The starting design is an antibody Fv, a pair of heavy and light variable domains, modelled against phage P2 GpU from Lachnoanaerobaculum. All structures and changes in binding here come from computation, not experiment.

Target: MAKIGNWGPYLKFETSDKRILTFNGFKRDFGIRTTLHQTIGSKPLVELLGSNLQSITFTIKVRATRGMSPKKLEKKLVNYMSAGVIAPLVIGRRNICSKAMITNVSESFGVVLQKGELLSAQFDVTMTEYR

Starting design: VH: QVQLQQSGPRLVRPSQTLSLTCAISGDSVSSISAAWSWIRQSPSRGLEWLGRTFYSFRWFNYYAVSVKSRITVNPDTSRNQFTLQLNSVTPEDTALYYCARASRTKKLAAAFEYWGQGTLVTVSS VL: QSALTQPASVSGSPGQSITISCTGTSSDDDEMDYVSWYQQHPDKAPKVLLYDASKRASGVSSRFSGSKSGNTASLTISGLQAEDQADYHCSSLGIKGKIVFGGGTKLTVL

Structure prediction before any mutation:
């Protein structure tokens, strides 16, 4: 199967060879607050886990092709982040979390064409998950 | 059922600050499912989105470029409301002002599902 | 000078279908995203009809439908009724999370 994941209806990721939205890196950071509250807090662990925030970081590579460009992807990511949309994140057919919001987008440029047009870019996306 | 009730003065003098309040019932201003906006309407400009605030692990704010230097949208969790503050107003800011709620977690993201009743604010001497 | 262009007015007779268009004003980078449609009766706040171009909000009659092709979105009202006489606004999610509205369309039911 070519499809490896999606973030709601907003982003779709594929593993098919060097396609527009290439997914080739994934990190998931869990909140430290869970450990500290088990040892110190008087509040129930369930309440703190219910409000825990987890950071999910991944990289999207995109090449300028017939349906997607780095500029178009940047616009989408910034719009969804600024609008505060929350959606399920699925990677490798696993539901990573049911509620994720983009909280940071970092862009780096890969290859520039002879005409100065950007051929590819890499987006490091950070999402915060909610349970 | 979510309801939004607006309050605030209807007449503001030029160069002063316009302040409006939107009280929320049936939801929390700090709900992670909601984004809270101010929108205004005038005959010359139609509907114009001014800004939004929402809570995730902290408060986020986003403002329209046309008013970014003059606007603040403030949540107040203790009173379950949010306010619009627009500084240095001119007669061009005369409009019917609405607060509105958009869902962040449903298919209605970016659509305004609930609106306040509207407050006509006149800016003149 | 709305960022989205709508006809100023449209009219139709009861029972007919009418269509209201909403077109983005920039052709380069502008594909309208998350188009919404609102109905506004005189002295009332707008009421959401459609979101994401074609999906009906809760409690909205199936007489209201929508579509989007390229830089143009359309609202169609079938089986026109007197109560449909109102102003209709489109909106889209623009650049940097900014919401943009059309200039509005006054629908008259003859």
């Amino acid at each position: 199967m070519a499809k490896i994941g999606n973030w709601g209806p907003y982003l779709k990721f594929e593993t098919s060879d060097k396609r527009i939205l290439t997914f080739n890196g994934f990190k998931r950071d869990f909140g430290i607050r869970t450990t500290l509250h088990q040892t110190i807090g008087s509040k129930p662990l369930v309440e703190l886990l219910g409000s825990n925030l987890q950071s999910i970081t991944f990289t999207i590579k995109v090449r300028a092709t017939r349906g997607m460009s780095p500029k178009k992807l940047e616009k989408k990511l910034v719009n969804y982040m600024s609008a505060g949309v929350i959606a399920p994140l699925v990677i490798g057919r696993r539901n990573i979390c049911s509620k994720a919001m983009i909280t940071n987008v970092s862009e780096s440029f890969g290859v520039v064409l002879q005409k100065g047009e950007l051929l590819s870019a890499q987006f490091d996306v950070t999402m915060t998950e909610y349970r | 059922q979510v309801q939004l009730q607006q309050s605030g003065p209807r007449l503001v003098r030029p160069s002063q600050t316009l302040s409006l309040t939107c009280a929320i019932s049936g939801d929390s201003v700090s709900s992670i499912s909601a984004a809270w906006s101010w929108i205004r309407q005038s005959p010359s400009r139609g509907l114009e989105w001014l800004g939004r605030t929402f809570y995730s692990f902290r408060w986020f704010n986003y403002y329209a470029v046309s008013v970014k230097s003059r606007i603040t949208v403030n949540p107040d969790t203790s009173r379950n409301q949010f306010t619009l503050q627009l500084n240095s107003v001119t007669p061009e800011d005369t409009a019917l002002y609405y607060c509105a709620r958009a869902s962040r977690t449903k298919k209605l993201a970016a659509a305004f599902e609930y609106w306040g009743q509207g407050t006509l604010v006149t800016v003149s001497s | 000078q709305s960022a989205l262009t709508q006809p100023a007015s449209v009219s139709g007779s009861p029972g007919q279908s009418i269509t209201i268009s909403c077109t983005g004003t920039s052709s380069d980078d502008d594909e309208m995203d998350y188009v919404s449609w609102y109905q506004q009766h005189p002295d009332k706040a707008p009421k959401v009809l459609l979101y994401d171009a074609s999906k009906r909000a809760s409690g909205v009659s199936s007489r209201f439908s929508g579509s989007k092709s390229g830089n143009t979105a359309s609202l169609t009202i079938s089986g026109l009724q007197a109560e449909d006489q109102a102003d209709y606004h489109c909106s889209s999610l623009g650049i940097k999370g900014k919401i943009v509205f059309g200039g509005g369309t006054k629908l008259t039911v003859l």

Binder residues are labelled heavy or light and numbered sequentially along each chain. The heavy chain's CDR-H2 loop lies on the target's strands, around L53, M101 and Y130, while CDR-H3 meets a target loop at G84 and I86. The light chain faces a helix, with CDR-L1 forming salt bridges to target K72 and K75 and the CDR-L3 backbone hydrogen bonding to target N79. Each candidate is made from, and compared with, the best design so far, called the parent.

## Candidate 1

Heavy F to W at position 60 and light K to L at position 96 together leave predicted binding about the same. The larger heavy W60 keeps its contact with target M101 and reaches T103. Light L96 loses target V78 but keeps the hydrogen bond to N79, which uses the binder's backbone. The gain and loss may cancel, or both may be minor. Neither mutation is kept.

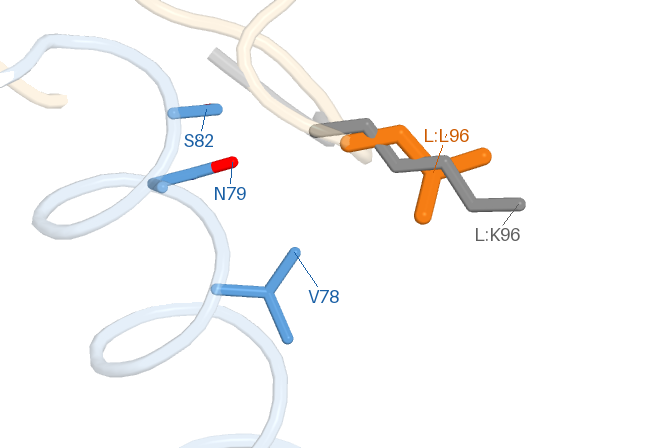
Light K to L at position 96 beside target V78, N79 and S82, with the old side chain gray, the new one orange and target residues blue. The close-ups each come from a single predicted structure, whose polar contacts are dashed; some don't hold up in repeat predictions, and the text doesn't count them.

## Candidate 2

Heavy F to L at position 54 gives a far poorer predicted binder. In the parent, the ring rests against target G84 and M101. Leucine is also hydrophobic, but it is smaller and lacks a flat face, so shape may matter here. The candidate cannot be placed reliably on the target, leaving its contacts unknown, and the parent stays.

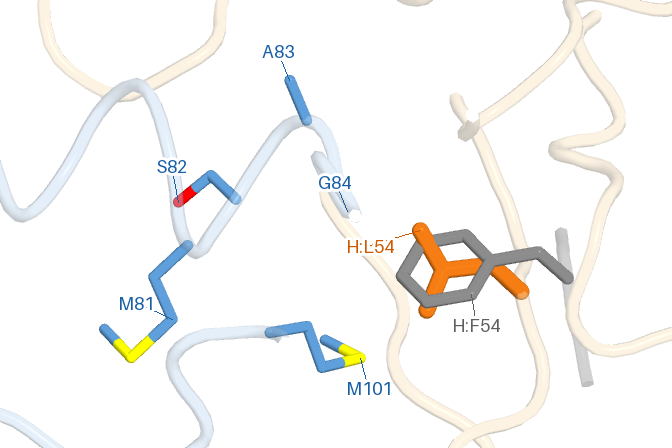
Heavy F to L at position 54, with target M81, S82, A83, G84 and M101.

## Candidate 3

With heavy F to W at position 57 and heavy F to G at position 60, the Fv is predicted to bind much more weakly. The parent's heavy F57 touches target L53, T103 and T128, and heavy F60 touches target M101. Tryptophan might crowd its site, while glycine removes a ring and loosens the backbone. No dependable structure emerges, and either mutation could be responsible. Both are dropped.

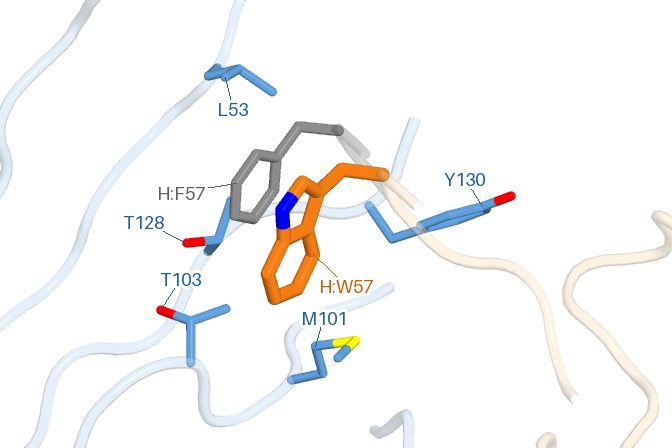
Heavy F to W at position 57 among target L53, M101, T103, T128 and Y130.

## Candidate 4

Light G to D at position 94 makes little difference to predicted binding. The glycine's backbone hydrogen bond to target N79 gives way to a glancing contact. Elsewhere, light E31 gains a backbone hydrogen bond to target K75, and light Y34 leaves target Y10. The light chain seems able to absorb the change, but the parent is retained.

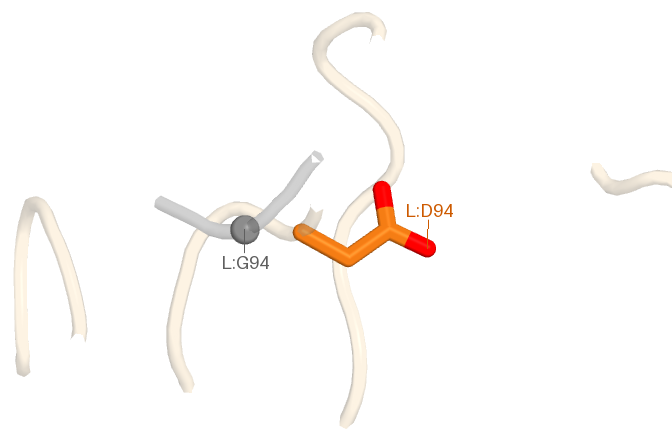
Light G to D at position 94, with no target residue near enough to draw.

## Candidate 5

Heavy S to F at position 56 is predicted to stabilize the complex. Serine touches target M101 and Y130 and hydrogen bonds to the latter. Phenylalanine gives up that bond but spreads across target I86, M101, T103, T128 and Y130. Nearby, heavy I32 gains target I86 and heavy F54 gains target A83, while heavy F57 loses target T103. Burying this largely nonpolar surface probably outweighs the lost hydrogen bond. This candidate becomes the parent.

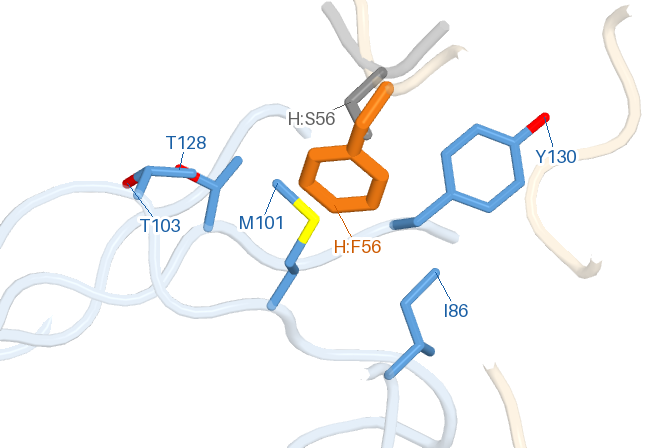
Heavy S to F at position 56 against target I86, M101, T103, T128 and Y130.

## Candidate 6

Combining heavy K to E at position 106 with heavy A to F at position 110 yields a better predicted binder. Heavy 106 keeps its backbone hydrogen bond to target Y10 despite the reversed charge. Heavy A110 has no lasting contact, whereas phenylalanine reaches target Y80, A83 and V85. Light D33 also gains a salt bridge to target K75, while heavy F56 loses target T103 and light L93 loses target A83. Filling hydrophobic space is a plausible explanation, though neither mutation is tested alone. Both pass into the new parent.

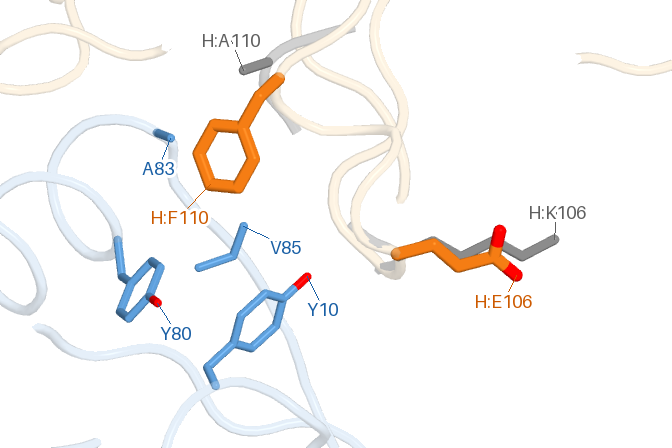
Heavy A to F at position 110 and K to E at position 106, with target Y10, Y80, A83 and V85.

## Candidate 7

Predicted binding is essentially unchanged by light D to N at position 28. The aspartate only grazes target K72, and the similarly shaped but neutral asparagine makes no persistent contact. A charge so loosely engaged probably contributes little. The parent keeps its aspartate.

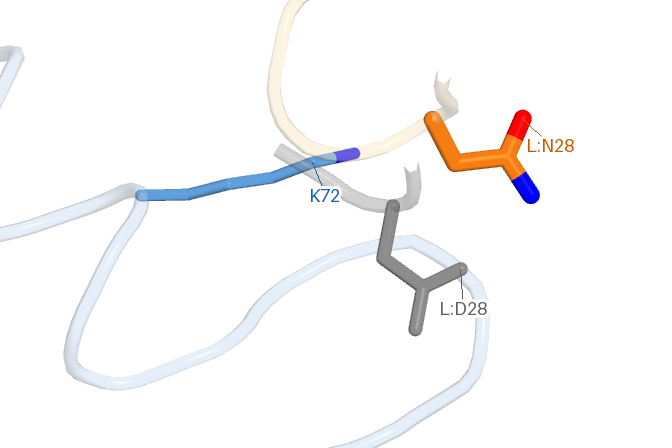
Light D to N at position 28 near target K72.

## Candidate 8

Heavy F to H at position 57, paired with light Y to N at position 34, gives a comparable predicted binder. Heavy H57 holds on to target L53 and Y130, loses R33 and T128, and exchanges packing on E129 for a hydrogen bond to its backbone. Light N34 loses the tyrosine's packing and hydrogen bond with target Y80, and the salt bridge from light D33 to target K75 disappears. The contacts do not explain why these losses cost so little. Neither mutation is carried forward.

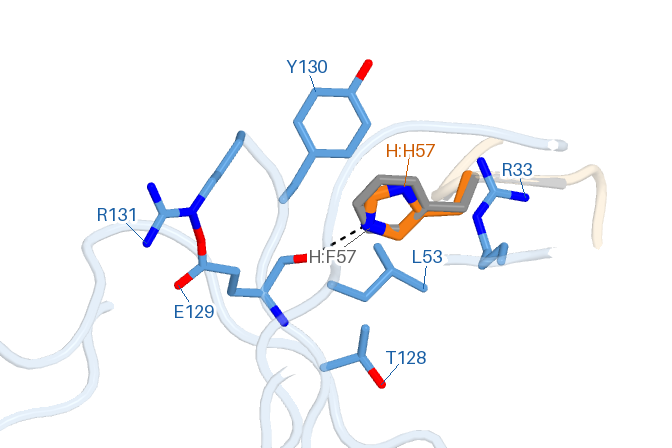
Heavy F to H at position 57, with target R33, L53, T128, E129, Y130 and R131.

## Candidate 9

Light D to W at position 33 is predicted to destabilize the complex. The salt bridge to target K75 is replaced by packing against K75 and K76, and heavy F57 loses target R33. A bulky neutral ring may suit this lysine-rich helix less well than a small acid. Candidate 8 loses the same bridge without a clear penalty, so the bridge alone may not account for the result. The parent stands.

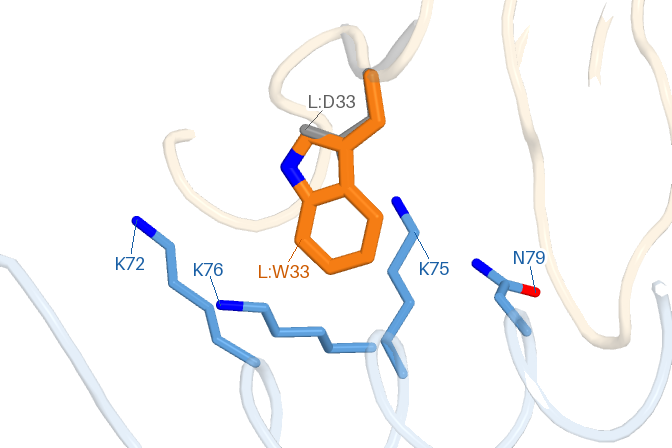
Light D to W at position 33 beside target K72, K75, K76 and N79.

## Candidate 10

Heavy R to S at position 104 produces a much poorer predicted binder and is not kept. Serine preserves the hydrogen bond to the backbone of target G84 and the backbone pairing with I86, but it no longer lies against I86. Heavy I32 also loses target K99 and heavy F57 loses target R33 and L53, though heavy F54 gains target S82. Arginine's long side chain may therefore both cover the target loop and help seat the neighbouring binder loops.

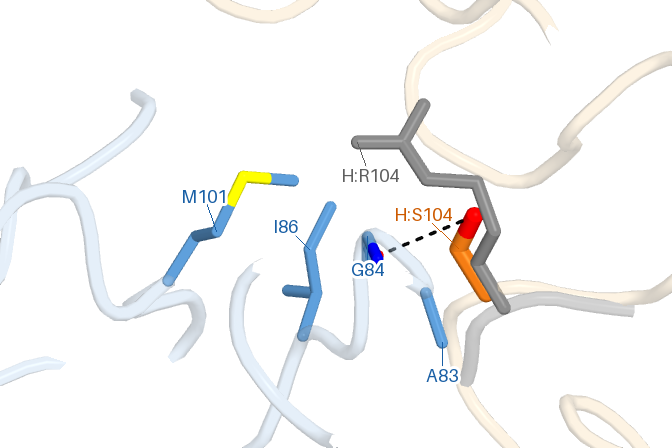
Heavy R to S at position 104, with target A83, G84, I86 and M101.

## Candidate 11

With heavy R to V at position 104, the design is predicted to bind far more weakly. Its position on the target is too uncertain to tell whether the bonds to target G84 and I86 survive. Valine is nonpolar but short and branched, which suggests that hydrophobicity cannot replace arginine's reach or charge. The parent is unchanged.

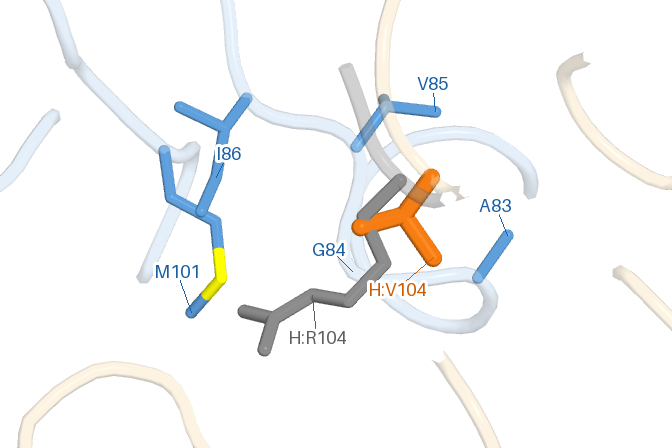
Heavy R to V at position 104, laid onto the parent's pose beside target A83, G84, V85, I86 and M101.

## Candidate 12

Heavy R to D at position 104 is predicted to destabilize the complex severely, and no trustworthy arrangement is found. Aspartate is short and negative, so it would probably cover target I86 poorly, and its side chain cannot donate hydrogen bonds to the loop's backbone carbonyls. The arginine stays.

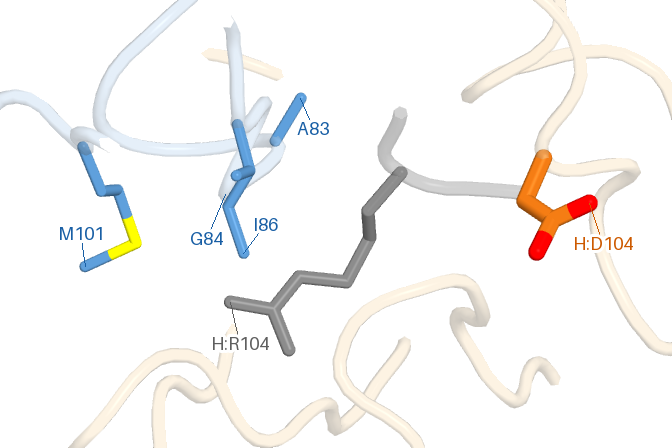
Heavy R to D at position 104, overlaid on the parent's pose with target A83, G84, I86 and M101.

## Candidate 13

Heavy F to K at position 60 plus heavy R to S at position 104 makes a far poorer predicted binder, with no well-defined placement. Lysine puts a charge where a ring meets target M101, and serine shortens the side chain that covers target I86. The serine alone causes a large drop in candidate 10, so the lysine's own effect cannot be judged. Both are discarded.

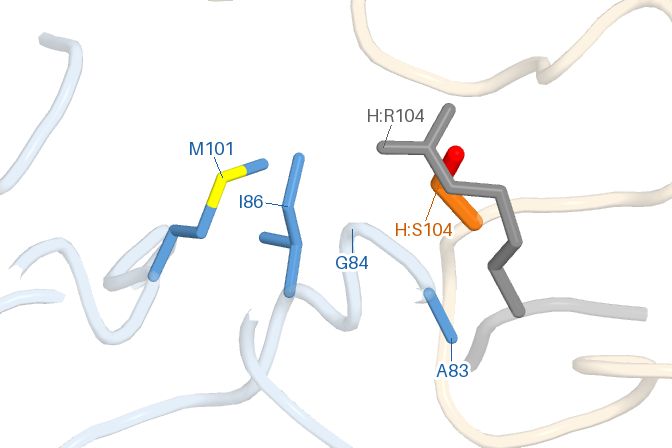
Heavy R to S at position 104 near target A83, G84, I86 and M101.

## Candidate 14

After heavy R to Q at position 104, the Fv is predicted to bind much more weakly, and its contacts cannot be assigned with confidence. Glutamine is fairly long and can donate hydrogen bonds, yet it is neutral and shorter than arginine. The site at target G84 and I86 appears to favor arginine's length, its flat charged tip, or both. The parent remains.

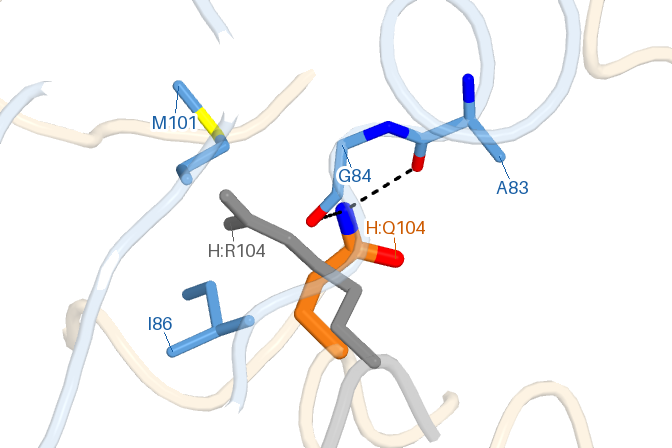
Heavy R to Q at position 104 beside target A83, G84, I86 and M101.

## Candidate 15

The candidate with heavy A to P at position 109 is predicted to bind more tightly and becomes the parent. Alanine only brushes target V85, and proline only brushes Y10. Heavy E106 replaces heavy K107 against target P9, heavy T105 leaves target I86, and light E31 gains a backbone hydrogen bond to target K75. These exchanges do not clearly explain the gain. Because proline restricts the backbone, it may hold CDR-H3 in a shape suited to binding.

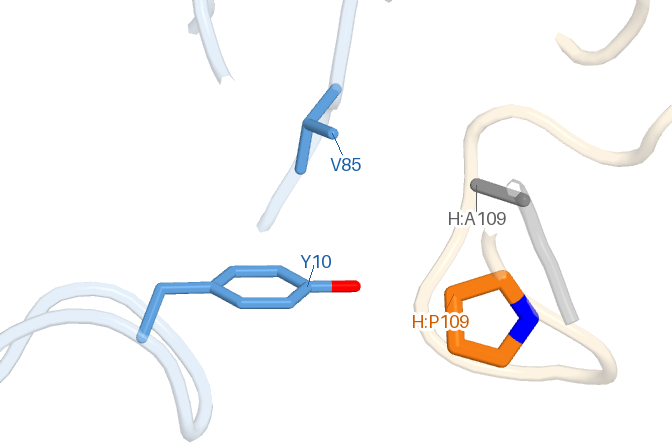
Heavy A to P at position 109, with target Y10 and V85.

## Candidate 16

Heavy E to Y at position 106 and light D to A at position 30 leave predicted binding roughly level. Heavy 106 loses its contact with target P9, and light 30 loses its salt bridge to target K75. Light D28 takes over from light E31 in making a backbone hydrogen bond to that lysine. The remaining acids in CDR-L1 may cushion the loss. Neither mutation is adopted.

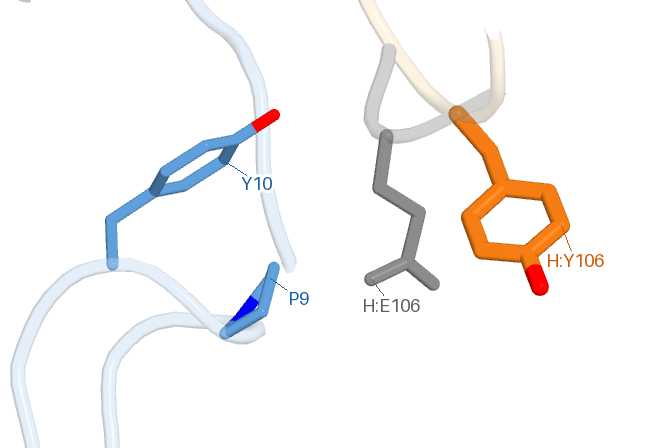
Heavy E to Y at position 106 near target P9 and Y10.

## The best design and what the predictions favor

Candidate 15 is the best overall. It carries four heavy mutations: S to F at position 56, K to E at position 106, A to P at position 109 and A to F at position 110. It is a far better predicted binder than the starting design, although confidence in its modelled interface is only moderate.

Final design: VH: QVQLQQSGPRLVRPSQTLSLTCAISGDSVSSISAAWSWIRQSPSRGLEWLGRTFYFFRWFNYYAVSVKSRITVNPDTSRNQFTLQLNSVTPEDTALYYCARASRTEKLPFAFEYWGQGTLVTVSS VL: QSALTQPASVSGSPGQSITISCTGTSSDDDEMDYVSWYQQHPDKAPKVLLYDASKRASGVSSRFSGSKSGNTASLTISGLQAEDQADYHCSSLGIKGKIVFGGGTKLTVL

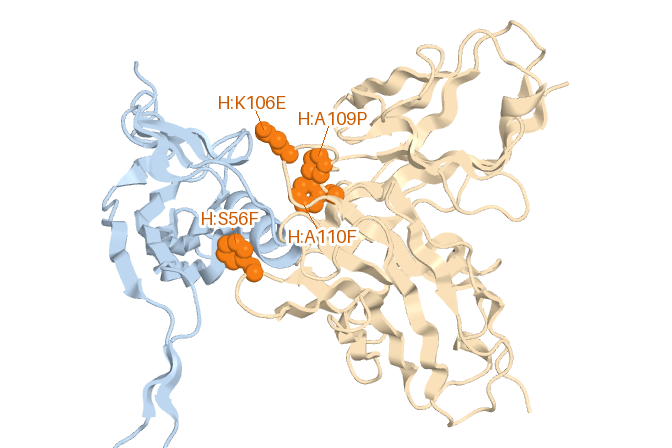
The whole final complex, with the target pale blue, the binder pale orange and side chains that differ from the start as orange spheres.

The predictions most clearly favor arginine at heavy 104, against target G84 and I86, and phenylalanine at heavy 54, against target A83, G84 and M101. They also favor broad aromatic cover of nonpolar surface, with heavy F56 over target I86, M101 and Y130. Heavy F110 on target Y80, A83 and V85 fits that pattern, though its benefit is seen only together with heavy E106. Proline is preferred to alanine at heavy 109, perhaps for its stiffness. Heavy 57 and 60 appear to accept other rings, on the evidence of paired mutations.

On the light chain, the favored design offers acidic CDR-L1 side chains to target K71, K72 and K75, and CDR-L3 backbone hydrogen bonds to target N79. This side tolerates the loss of some individual contacts. The predictions argue against replacing heavy R104 with a shorter residue, shrinking heavy F54 to leucine, combining heavy W57 with heavy G60, or placing tryptophan at light 33, where a small acid faces the target's lysines.